# Substitutions in a nanobody against a MerR family regulator

The target is a MerR family transcriptional regulator from Bacillales, or possibly one domain of it. The site is a mostly helical surface, with adjoining loops, where hydrophobic side chains lie among charged ones. The binder is a 115-residue nanobody.

Target sequence: MKTIREVAAKFDVSTRTIRYYEELGLISSNRSEGNHRLYTKKECAKLKLIFRGKRYGFSLEEIKEMVLLFDYDRTGMAQLERTITYGNQRIQQIDQAIEELLEMKEELLSLKKSFSERLEKLVEERDRHE

Starting nanobody: EVQLVESGGGLVQAGESLRLSCAASGSIISKGFAGWYRQPPGKQREGVAAIGSLGFIYYAESVKGRFAISKANAKNTVYLQMNSLRPEDTAVYYCKVVGRARAYWGQGTQVTVSS

Structure prediction before any mutation:
């Protein structure tokens, strides 16, 4: 079992962040003889899932569901099935964002060409009247 | 302060049905993760059925096909219909709701299934 400070250090977050997920009901702690919060290996695995999910852009609600499913299926299969479902949705969102950025880039390139041609004409007119 | 109150427990014979209710004093059911847990005698608490905040429904393998979870948002209530009950379903059943900022637990309702 690990203390809150050891867990926070392991995941490079504040102890306040660990307490936040405990308040949300996603993890729980035991108490030592010295009344310090202790976290089991199971709870550390839940935290790993939380922080990995945040890195990949899953919403808090998706992360909650994935973590809480461990309470219903100890094999982890339900968690994996839900992660794949939300992962596919996230990939689709990323694909759409890439398409939108490519469209924006093409619009800017077209505008750049148009403005460059206009500038060239203005410079040519200035030089002719010299 | 939001509170969860379970009801509908009792003593029944194997093969019979019960319907548990979990009523919330505030509007937390519609958007929260709502689930039923149970603690059999001498064992650790385990998940039974859940409705995720995004609408997915999950059942533990041991109750799949016999139990049905549902919710009534207008009544701020989540239900657990328990059919074809077995003695191994004997436990204290708890309702849990994971809302936006915190989790809520009910006090529990006893279900006892005799052979």
């Amino acid at each position: 079992m690990k203390t809150i400070r050891e867990v926070a250090a392991k995941f490079d977050v504040s102890t306040r962040t660990i307490r936040y997920y405990e308040e949300l009901g996603l993890i729980s702690s035991n108490r030592s003889e010295g009344n310090h919060r202790l976290y089991t290996k199971k709870e550390c695995a839940k935290l790993k899932l939380i922080f990995r999910g945040k890195r990949y852009g899953f919403s808090l609600e998706e992360i909650k569901e994935m973590v809480l499913l461990f309470d219903y299926d100890r094999t982890g299969m339900a968690q994996l099935e839900r992660t794949i479902t939300y992962g596919n949705q996230r990939i689709q969102q990323i694909d759409q964002a890439i398409e939108e950025l490519l469209e924006m880039k093409e619009e800017l390139l077209s505008l750049k060409k148009s403005f460059s041609e206009r500038l060239e004409k203005l410079v040519e007119e200035r030089d002719r009247h010299e | 302060e939001v509170q969860l109150v379970e009801s509908g427990g009792g003593l029944v014979q194997a093969g019979e049905s019960l319907r548990l209710s979990c009523a919330a004093s505030g509007s937390i059911i519609s958007k929260g993760f709502a689930g039923w847990y149970r603690q059999p005698p001498g064992k650790q608490r385990e998940g039974v059925a859940a409705i995720g905040s995004l609408g997915f429904i999950y059942y533990a393998e041991s109750v799949k096909g016999r139990f049905a979870i549902s919710k009534a948002n207008a009544k701020n209530t989540v239900y657990l219909q328990m059919n074809s009950l077995r003695p191994e379903d004997t436990a204290v059943y708890y309702c849990k709701v994971v809302g936006r900022a915190r989790a809520y637990w009910g006090q529990g309702t006893q279900v006892t299934v005799s052979s």

All structures and binding outcomes here are computed predictions, with no measurements behind them. Numbering runs sequentially along each chain and follows no antibody scheme. Each trial modifies the best design so far, called the current lead, and is compared with it.

## 1. Binder position 56

Phenylalanine 56 to tyrosine has essentially no predicted effect on binding. In CDR2, Phe56 lies against the target's Glu65, Arg82 and Tyr86, whereas tyrosine keeps only Arg82. Retaining an aromatic ring may be enough here, with the added hydroxyl bringing no net benefit. The starting design remains the current lead.

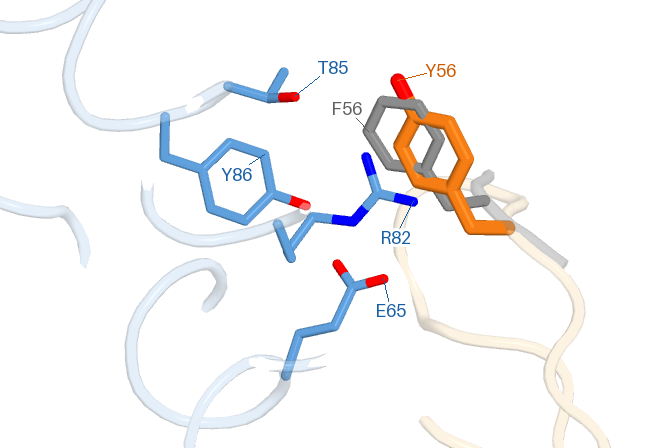
Phenylalanine 56 to tyrosine near target Glu65, Arg82 and Tyr86, with the old side chain gray, the new one orange and target residues blue. In every panel, a dashed line is a polar contact in that particular model; the text counts only contacts that most of the models share.

## 2. Binder positions 56 and 102

Changing phenylalanine 56 to glutamate and arginine 102 to glutamate reduces predicted binding. The variant cannot be placed reliably on the target. It trades the Phe56 ring for a negative charge near target Glu65 and reverses a CDR3 charge at the fringe of target Glu23 and Leu24. Repulsion is plausible at either spot. Neither substitution is kept.

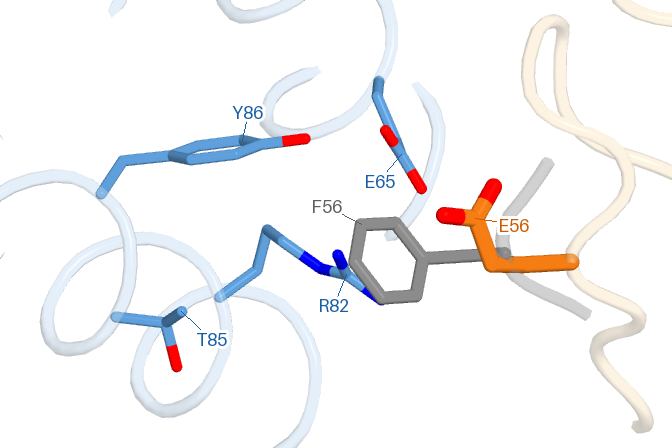
Phenylalanine 56 to glutamate, with target Glu65, Arg82 and Tyr86.

## 3. Binder positions 32 and 50

The model suggests that glycine 32 to alanine with alanine 50 to phenylalanine leaves affinity higher than before. Position 32, in CDR1, has no lasting target contact in either form. In CDR2, Ala50 reaches only target Tyr72, while Phe50 also covers Glu65 and Leu69. Binder Phe33 gives up target Glu65, and binder Phe56 gives up target Tyr86.

Filling hydrophobic space with the new ring is a plausible explanation, although Ala32 could contribute by stiffening its loop. Both substitutions enter the current lead.

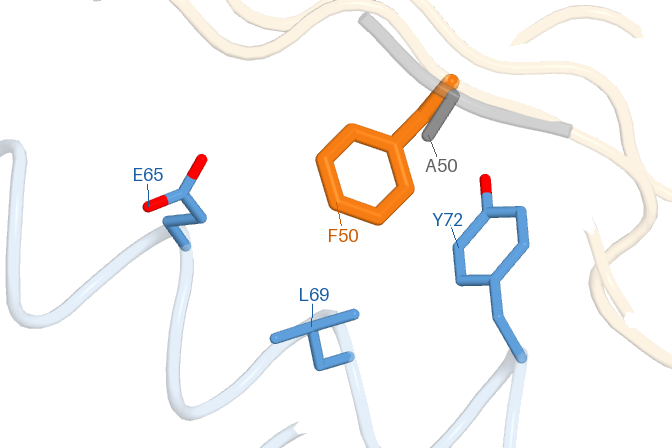
Alanine 50 to phenylalanine, with target Glu65, Leu69 and Tyr72.

## 4. Binder positions 58 and 100

Against the current lead, the variant with tyrosine 58 to glutamate and arginine 100 to aspartate ranks far lower for predicted binding. No dependable pose emerges. In the lead, CDR2's Tyr58 rests on target Leu69, Tyr72, Asp73 and Ala78, a largely nonpolar patch with an acidic edge that should suit glutamate poorly. CDR3's Arg100 only grazes target Leu24 and Lys64. The effects cannot be separated, and both substitutions are dropped.

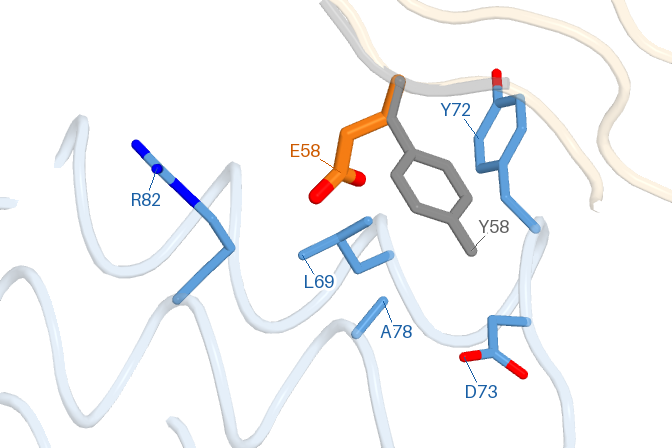
Tyrosine 58 to glutamate, overlaid on the earlier design's pose, with target Leu69, Tyr72, Asp73 and Ala78.

## 5. Binder positions 35 and 56

Glycine 35 to arginine with phenylalanine 56 to tyrosine is strongly unfavorable for predicted binding. The variant's placement is uncertain. In the lead, CDR1's Gly35 sits just within reach of target Tyr72, and Phe56 contacts target Glu65 and Arg82. Tyr56 was neutral in the starting design, so suspicion falls on the long, charged arginine, though it is not tested alone. The lead stands.

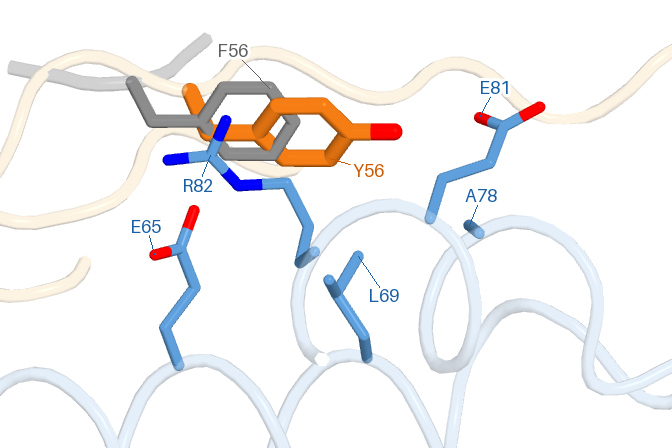
Phenylalanine 56 to tyrosine, with target Glu65, Leu69 and Arg82.

## 6. Binder position 100

Arginine 100 to glycine sharply reduces predicted binding. The model no longer settles on a pose. Arg100's marginal contacts with target Leu24 and Lys64 do not explain so large a loss. Glycine may loosen CDR3, or the positive charge may help near an acidic surface. Arg100 stays.

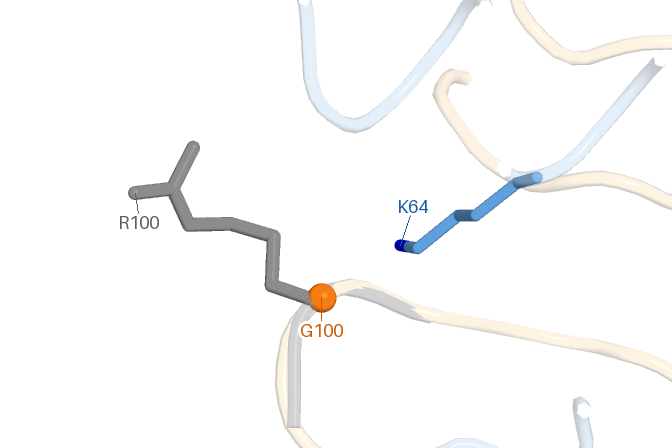
Arginine 100 to glycine, with target Lys64.

## 7. Binder position 58

In the model, tyrosine 58 to tryptophan raises affinity. Trp58 meets the same target residues as tyrosine: Leu69, Tyr72, Asp73 and Ala78. Its broader ring probably covers them more fully.

The rest of the interface shifts too. Binder Phe33 leaves target Tyr72 and picks up Glu61, Lys64 and Glu65. Hydrogen bonds to target Asp71 from the framework's Tyr37 and Gly47 backbone disappear, so they seem dispensable. The Trp58 variant becomes the current lead.

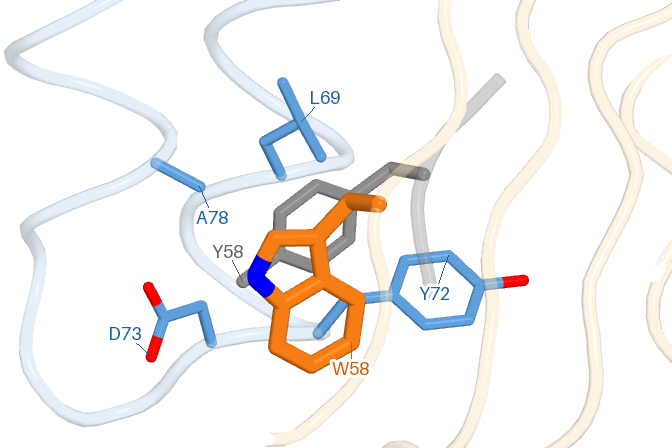
Tyrosine 58 to tryptophan, with target Leu69, Tyr72, Asp73 and Ala78.

## 8. Binder positions 53, 56 and 99

The variant combining serine 53 to asparagine, phenylalanine 56 to leucine and glycine 99 to arginine ranks far below the current lead for predicted binding. It has no reliable docked position. In the lead, CDR2's Ser53 hydrogen-bonds to target Glu61, Phe56 lies on target Glu65, Leu69 and Arg82, and CDR3's Gly99 skims target Lys64. Altered hydrogen-bond geometry, loss of the flat ring, or a positive charge beside that lysine could each hurt. None is retained.

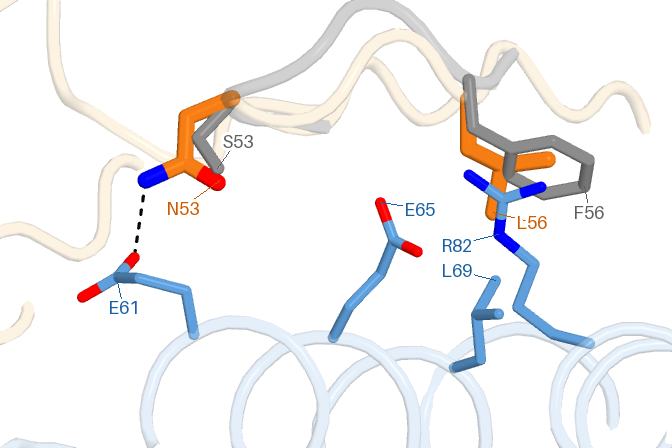
Phenylalanine 56 to leucine and serine 53 to asparagine, with target Glu61, Glu65, Leu69 and Arg82.

## 9. Binder positions 50 and 56

Phenylalanine 50 to alanine with phenylalanine 56 to tryptophan is predicted to be highly unfavorable. The complex is poorly defined. Alanine removes a ring that spans target Glu65, Leu68, Leu69 and Tyr72, while tryptophan adds bulk beside target Glu65, Leu69 and Arg82. The result fits a useful role for Phe50, but crowding at binder position 56 could also matter. Both phenylalanines stay.

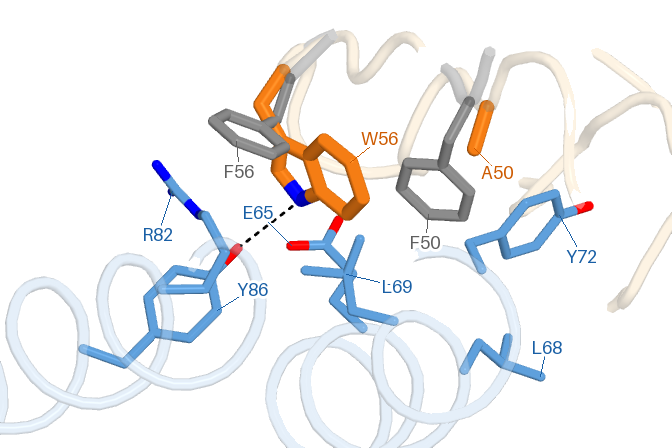
Phenylalanine 56 to tryptophan and phenylalanine 50 to alanine, with target Glu65, Leu69, Tyr72 and Arg82.

## 10. Binder positions 33, 50 and 103

Together, phenylalanine 33 to tyrosine, phenylalanine 50 to leucine and alanine 103 to isoleucine greatly reduce predicted binding. No trustworthy pose is found. Tyrosine adds a hydroxyl where CDR1's Phe33 meets target Glu61, Lys64, Glu65 and Leu68. Leucine offers less flat surface than Phe50 to the patch around target Tyr72. Isoleucine enlarges a CDR3 residue on the margin of target Glu23, Leu24 and Gly25. No single cause can be assigned, and the lead is unchanged.

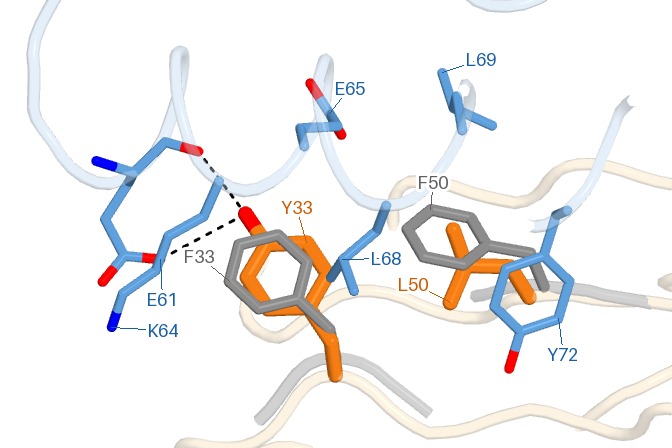
Phenylalanine 33 to tyrosine and phenylalanine 50 to leucine, with target Lys64, Glu65, Leu68 and Tyr72.

## 11. Binder positions 58 and 102

The model puts affinity much lower after tryptophan 58 to phenylalanine and arginine 102 to valine. Phe58 keeps tryptophan's target partners, and Val102, like arginine, only brushes target Glu23 and Leu24. The framework hydrogen bonds to target Asp71 return, and binder Val98 gains target Lys64. However, binder Gly35 loses the backbone hydrogen bond it makes to target Tyr72 in the lead, and binder Phe50 loses target Leu68.

The smaller ring may seat the nanobody differently, but the contacts do not fully explain the drop, and Val102 may share in it. Both substitutions are discarded.

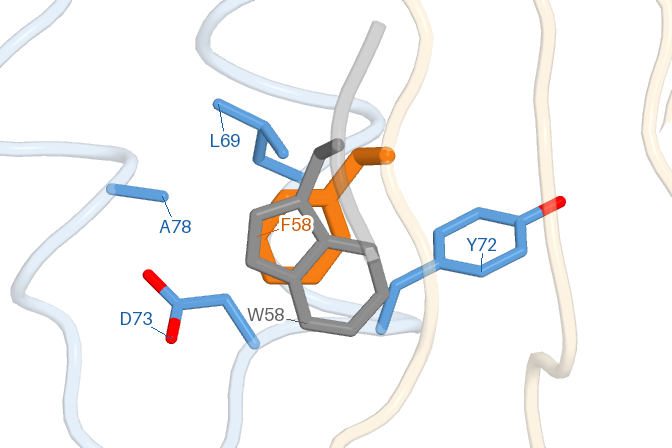
Tryptophan 58 to phenylalanine, with target Leu69, Tyr72, Asp73 and Ala78.

## 12. Binder position 35

Compared with the current lead, glycine 35 to tyrosine ranks far lower for predicted binding. The model cannot dock the variant with confidence. Gly35 hydrogen-bonds through its backbone to target Tyr72, and so close an approach probably leaves no room for a ring. Glycine is retained.

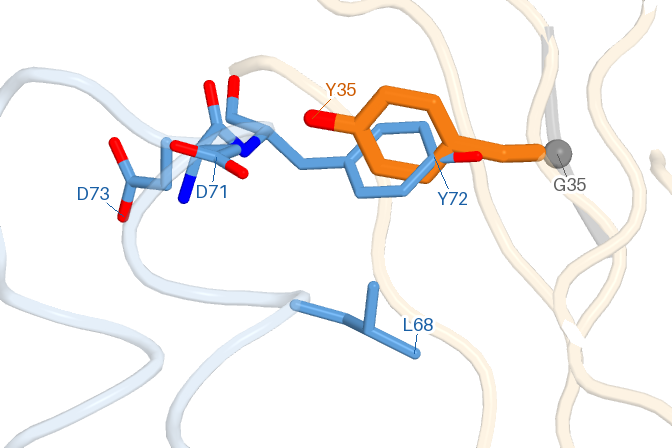
Glycine 35 to tyrosine, overlaid on the earlier design's pose, with target Leu68, Asp71 and Tyr72.

## 13. Binder positions 35, 101 and 102

Glycine 35 to tryptophan, alanine 101 to glutamate and arginine 102 to lysine are jointly very unfavorable in the prediction. The binding pose is unresolved. Tryptophan puts bulk where Gly35 approaches target Tyr72, as tyrosine did. CDR3 positions 101 and 102 lie at the edge of target Glu23 and Leu24, where the new glutamate could add repulsion while lysine conserves charge. Trp35 is a likely but unisolated cause. Nothing carries forward.

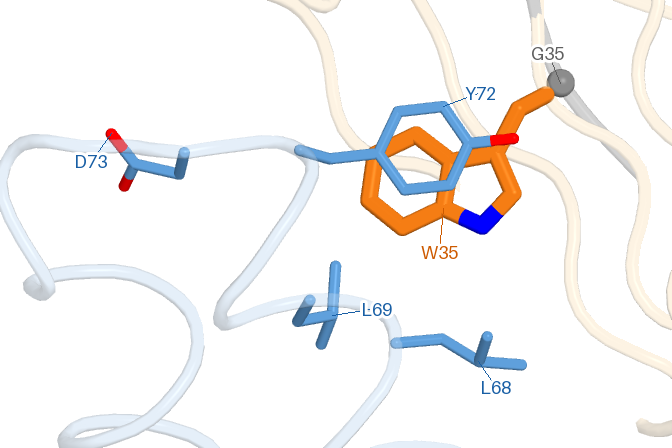
Glycine 35 to tryptophan, overlaid on the earlier design's pose, with target Leu68, Leu69 and Tyr72.

## 14. Binder position 35

Glycine 35 to serine cuts predicted binding severely. Even this small side chain leaves the nanobody without a credible pose. Every replacement tried here fits the inference that the close approach to target Tyr72 needs glycine, for space or for backbone geometry. The lead keeps Gly35.

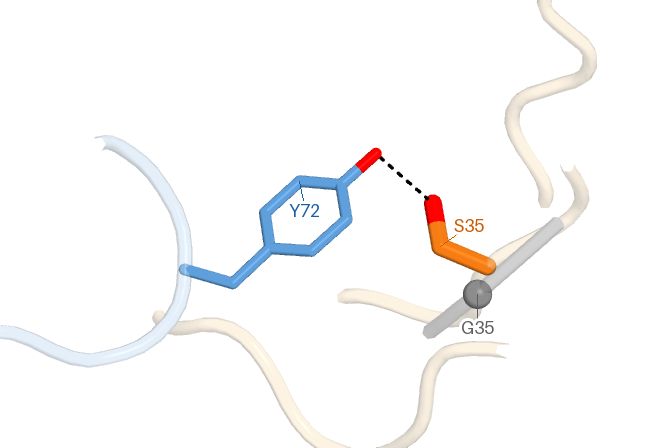
Glycine 35 to serine, with target Tyr72.

## 15. Binder position 58

The model suggests that tryptophan 58 to leucine lowers affinity. Leu58 still touches target Leu69, Tyr72 and Ala78 but no longer reaches Asp73. Binder Tyr37 gains hydrogen bonds to target Asp71 and Tyr72, and the binder's Gly47 backbone bonds to Asp71, while binder Gly35 loses its bond to Tyr72. The added hydrogen bonds apparently do not make up for tryptophan's broad surface and the fit it supports. Trp58 stays.

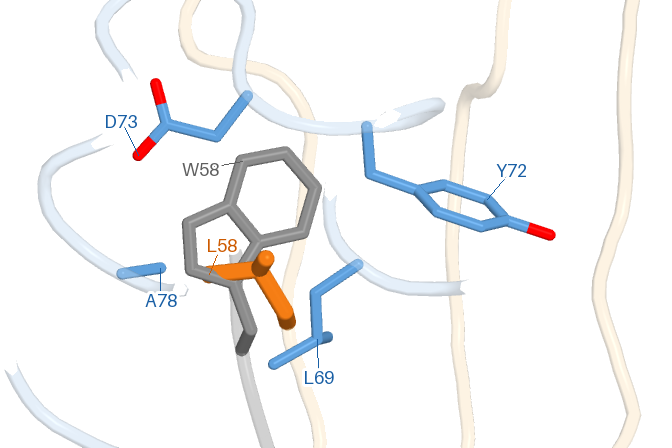
Tryptophan 58 to leucine, with target Leu69, Tyr72, Asp73 and Ala78.

## 16. Binder position 101

Alanine 101 to valine ranks about level with the current lead for predicted binding. Both side chains make only glancing contact with target Glu23 and Leu24, so the extra nonpolar bulk probably finds little to bury. The lead keeps alanine.

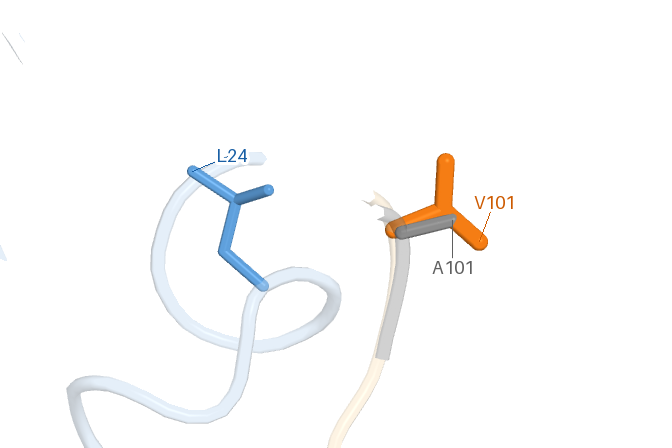
Alanine 101 to valine, with target Leu24.

## 17. Binder positions 56 and 99

Phenylalanine 56 to serine with glycine 99 to proline is strongly unfavorable for computed binding. No convincing complex results. Serine is too small to replace the ring against target Glu65, Leu69 and Arg82, and proline restricts the CDR3 backbone near target Lys64. Either could account for the loss, and neither is adopted.

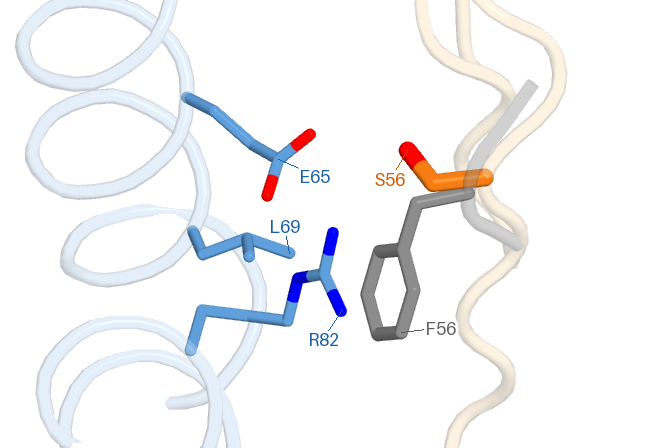
Phenylalanine 56 to serine, overlaid on the earlier design's pose, with target Glu65, Leu69 and Arg82.

## 18. Binder positions 33, 34 and 102

Changing phenylalanine 33 to aspartate, alanine 34 to leucine and arginine 102 to glycine improves predicted binding. Phe33 lay across target Glu61, Lys64, Glu65 and Leu68. Asp33 keeps Leu68 and forms a salt bridge with Lys64. Binder position 34 stays peripheral to target Tyr72, as does position 102 to target Glu23 and Leu24. In CDR2, Leu54 gains contact with target Glu61, Glu62 and Tyr86, while Ser53 loses its hydrogen bond to Glu61.

The charge pairing and the new CDR2 packing are plausible reasons, but no substitution is isolated. All three carry forward.

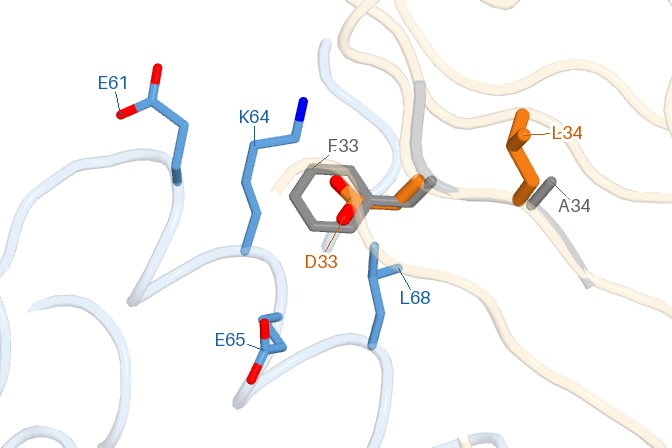
Phenylalanine 33 to aspartate and alanine 34 to leucine, with target Glu61, Lys64, Glu65 and Leu68.

## The final design

The trial 18 variant is the best overall, with a confidently modelled interface and predicted binding far better than the start. It carries the substitutions to Ala32, Asp33, Leu34, Phe50, Trp58 and Gly102.

Final nanobody: EVQLVESGGGLVQAGESLRLSCAASGSIISKADLGWYRQPPGKQREGVAFIGSLGFIWYAESVKGRFAISKANAKNTVYLQMNSLRPEDTAVYYCKVVGRAGAYWGQGTQVTVSS

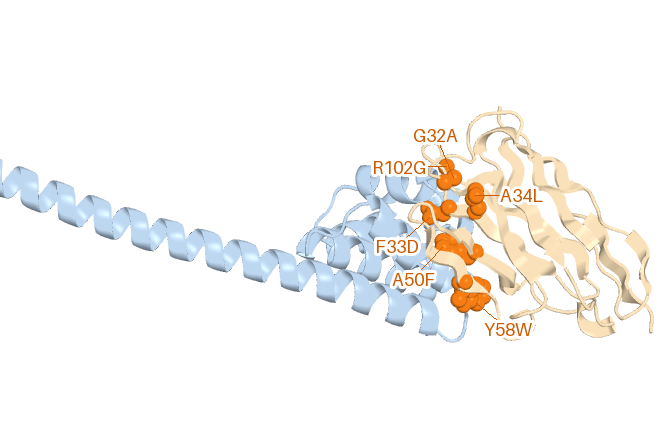
The final complex, with the target pale blue, the binder pale orange and side chains that differ from the start shown as orange spheres.

## What this target wants from a binder

The predictions favor broad aromatic coverage of the target surface around Leu68, Leu69, Tyr72 and Ala78. Binder Phe50 and Trp58 supply it, with tryptophan supported by single substitutions. Binder Phe56 extends the coverage to target Glu65 and Arg82, and tyrosine was tolerated there in the starting design. Binder position 35 favors glycine, whose backbone bonds to target Tyr72.

Around this core, the best model pairs acidic binder Asp33 with target Lys64, which also hydrogen-bonds to the binder's Gly99 backbone. Nonpolar binder residues add packing: Leu54 against target Glu61, Glu62 and Tyr86, and Val98 against target Leu68. The framework's Tyr37 rests on target Tyr72, while its Gln44 and the backbone of its Arg45 hydrogen-bond to target Arg74.

The predictions argue against adding a side chain at binder position 35, shrinking Trp58, or replacing Arg100 with glycine despite its slight contact. Variants with smaller residues at binder positions 50 or 56, or glutamate at 56 or 58, also fare poorly, though always alongside other substitutions. Extra hydrogen bonds to target Asp71 are no reason to give up aromatic packing in these models.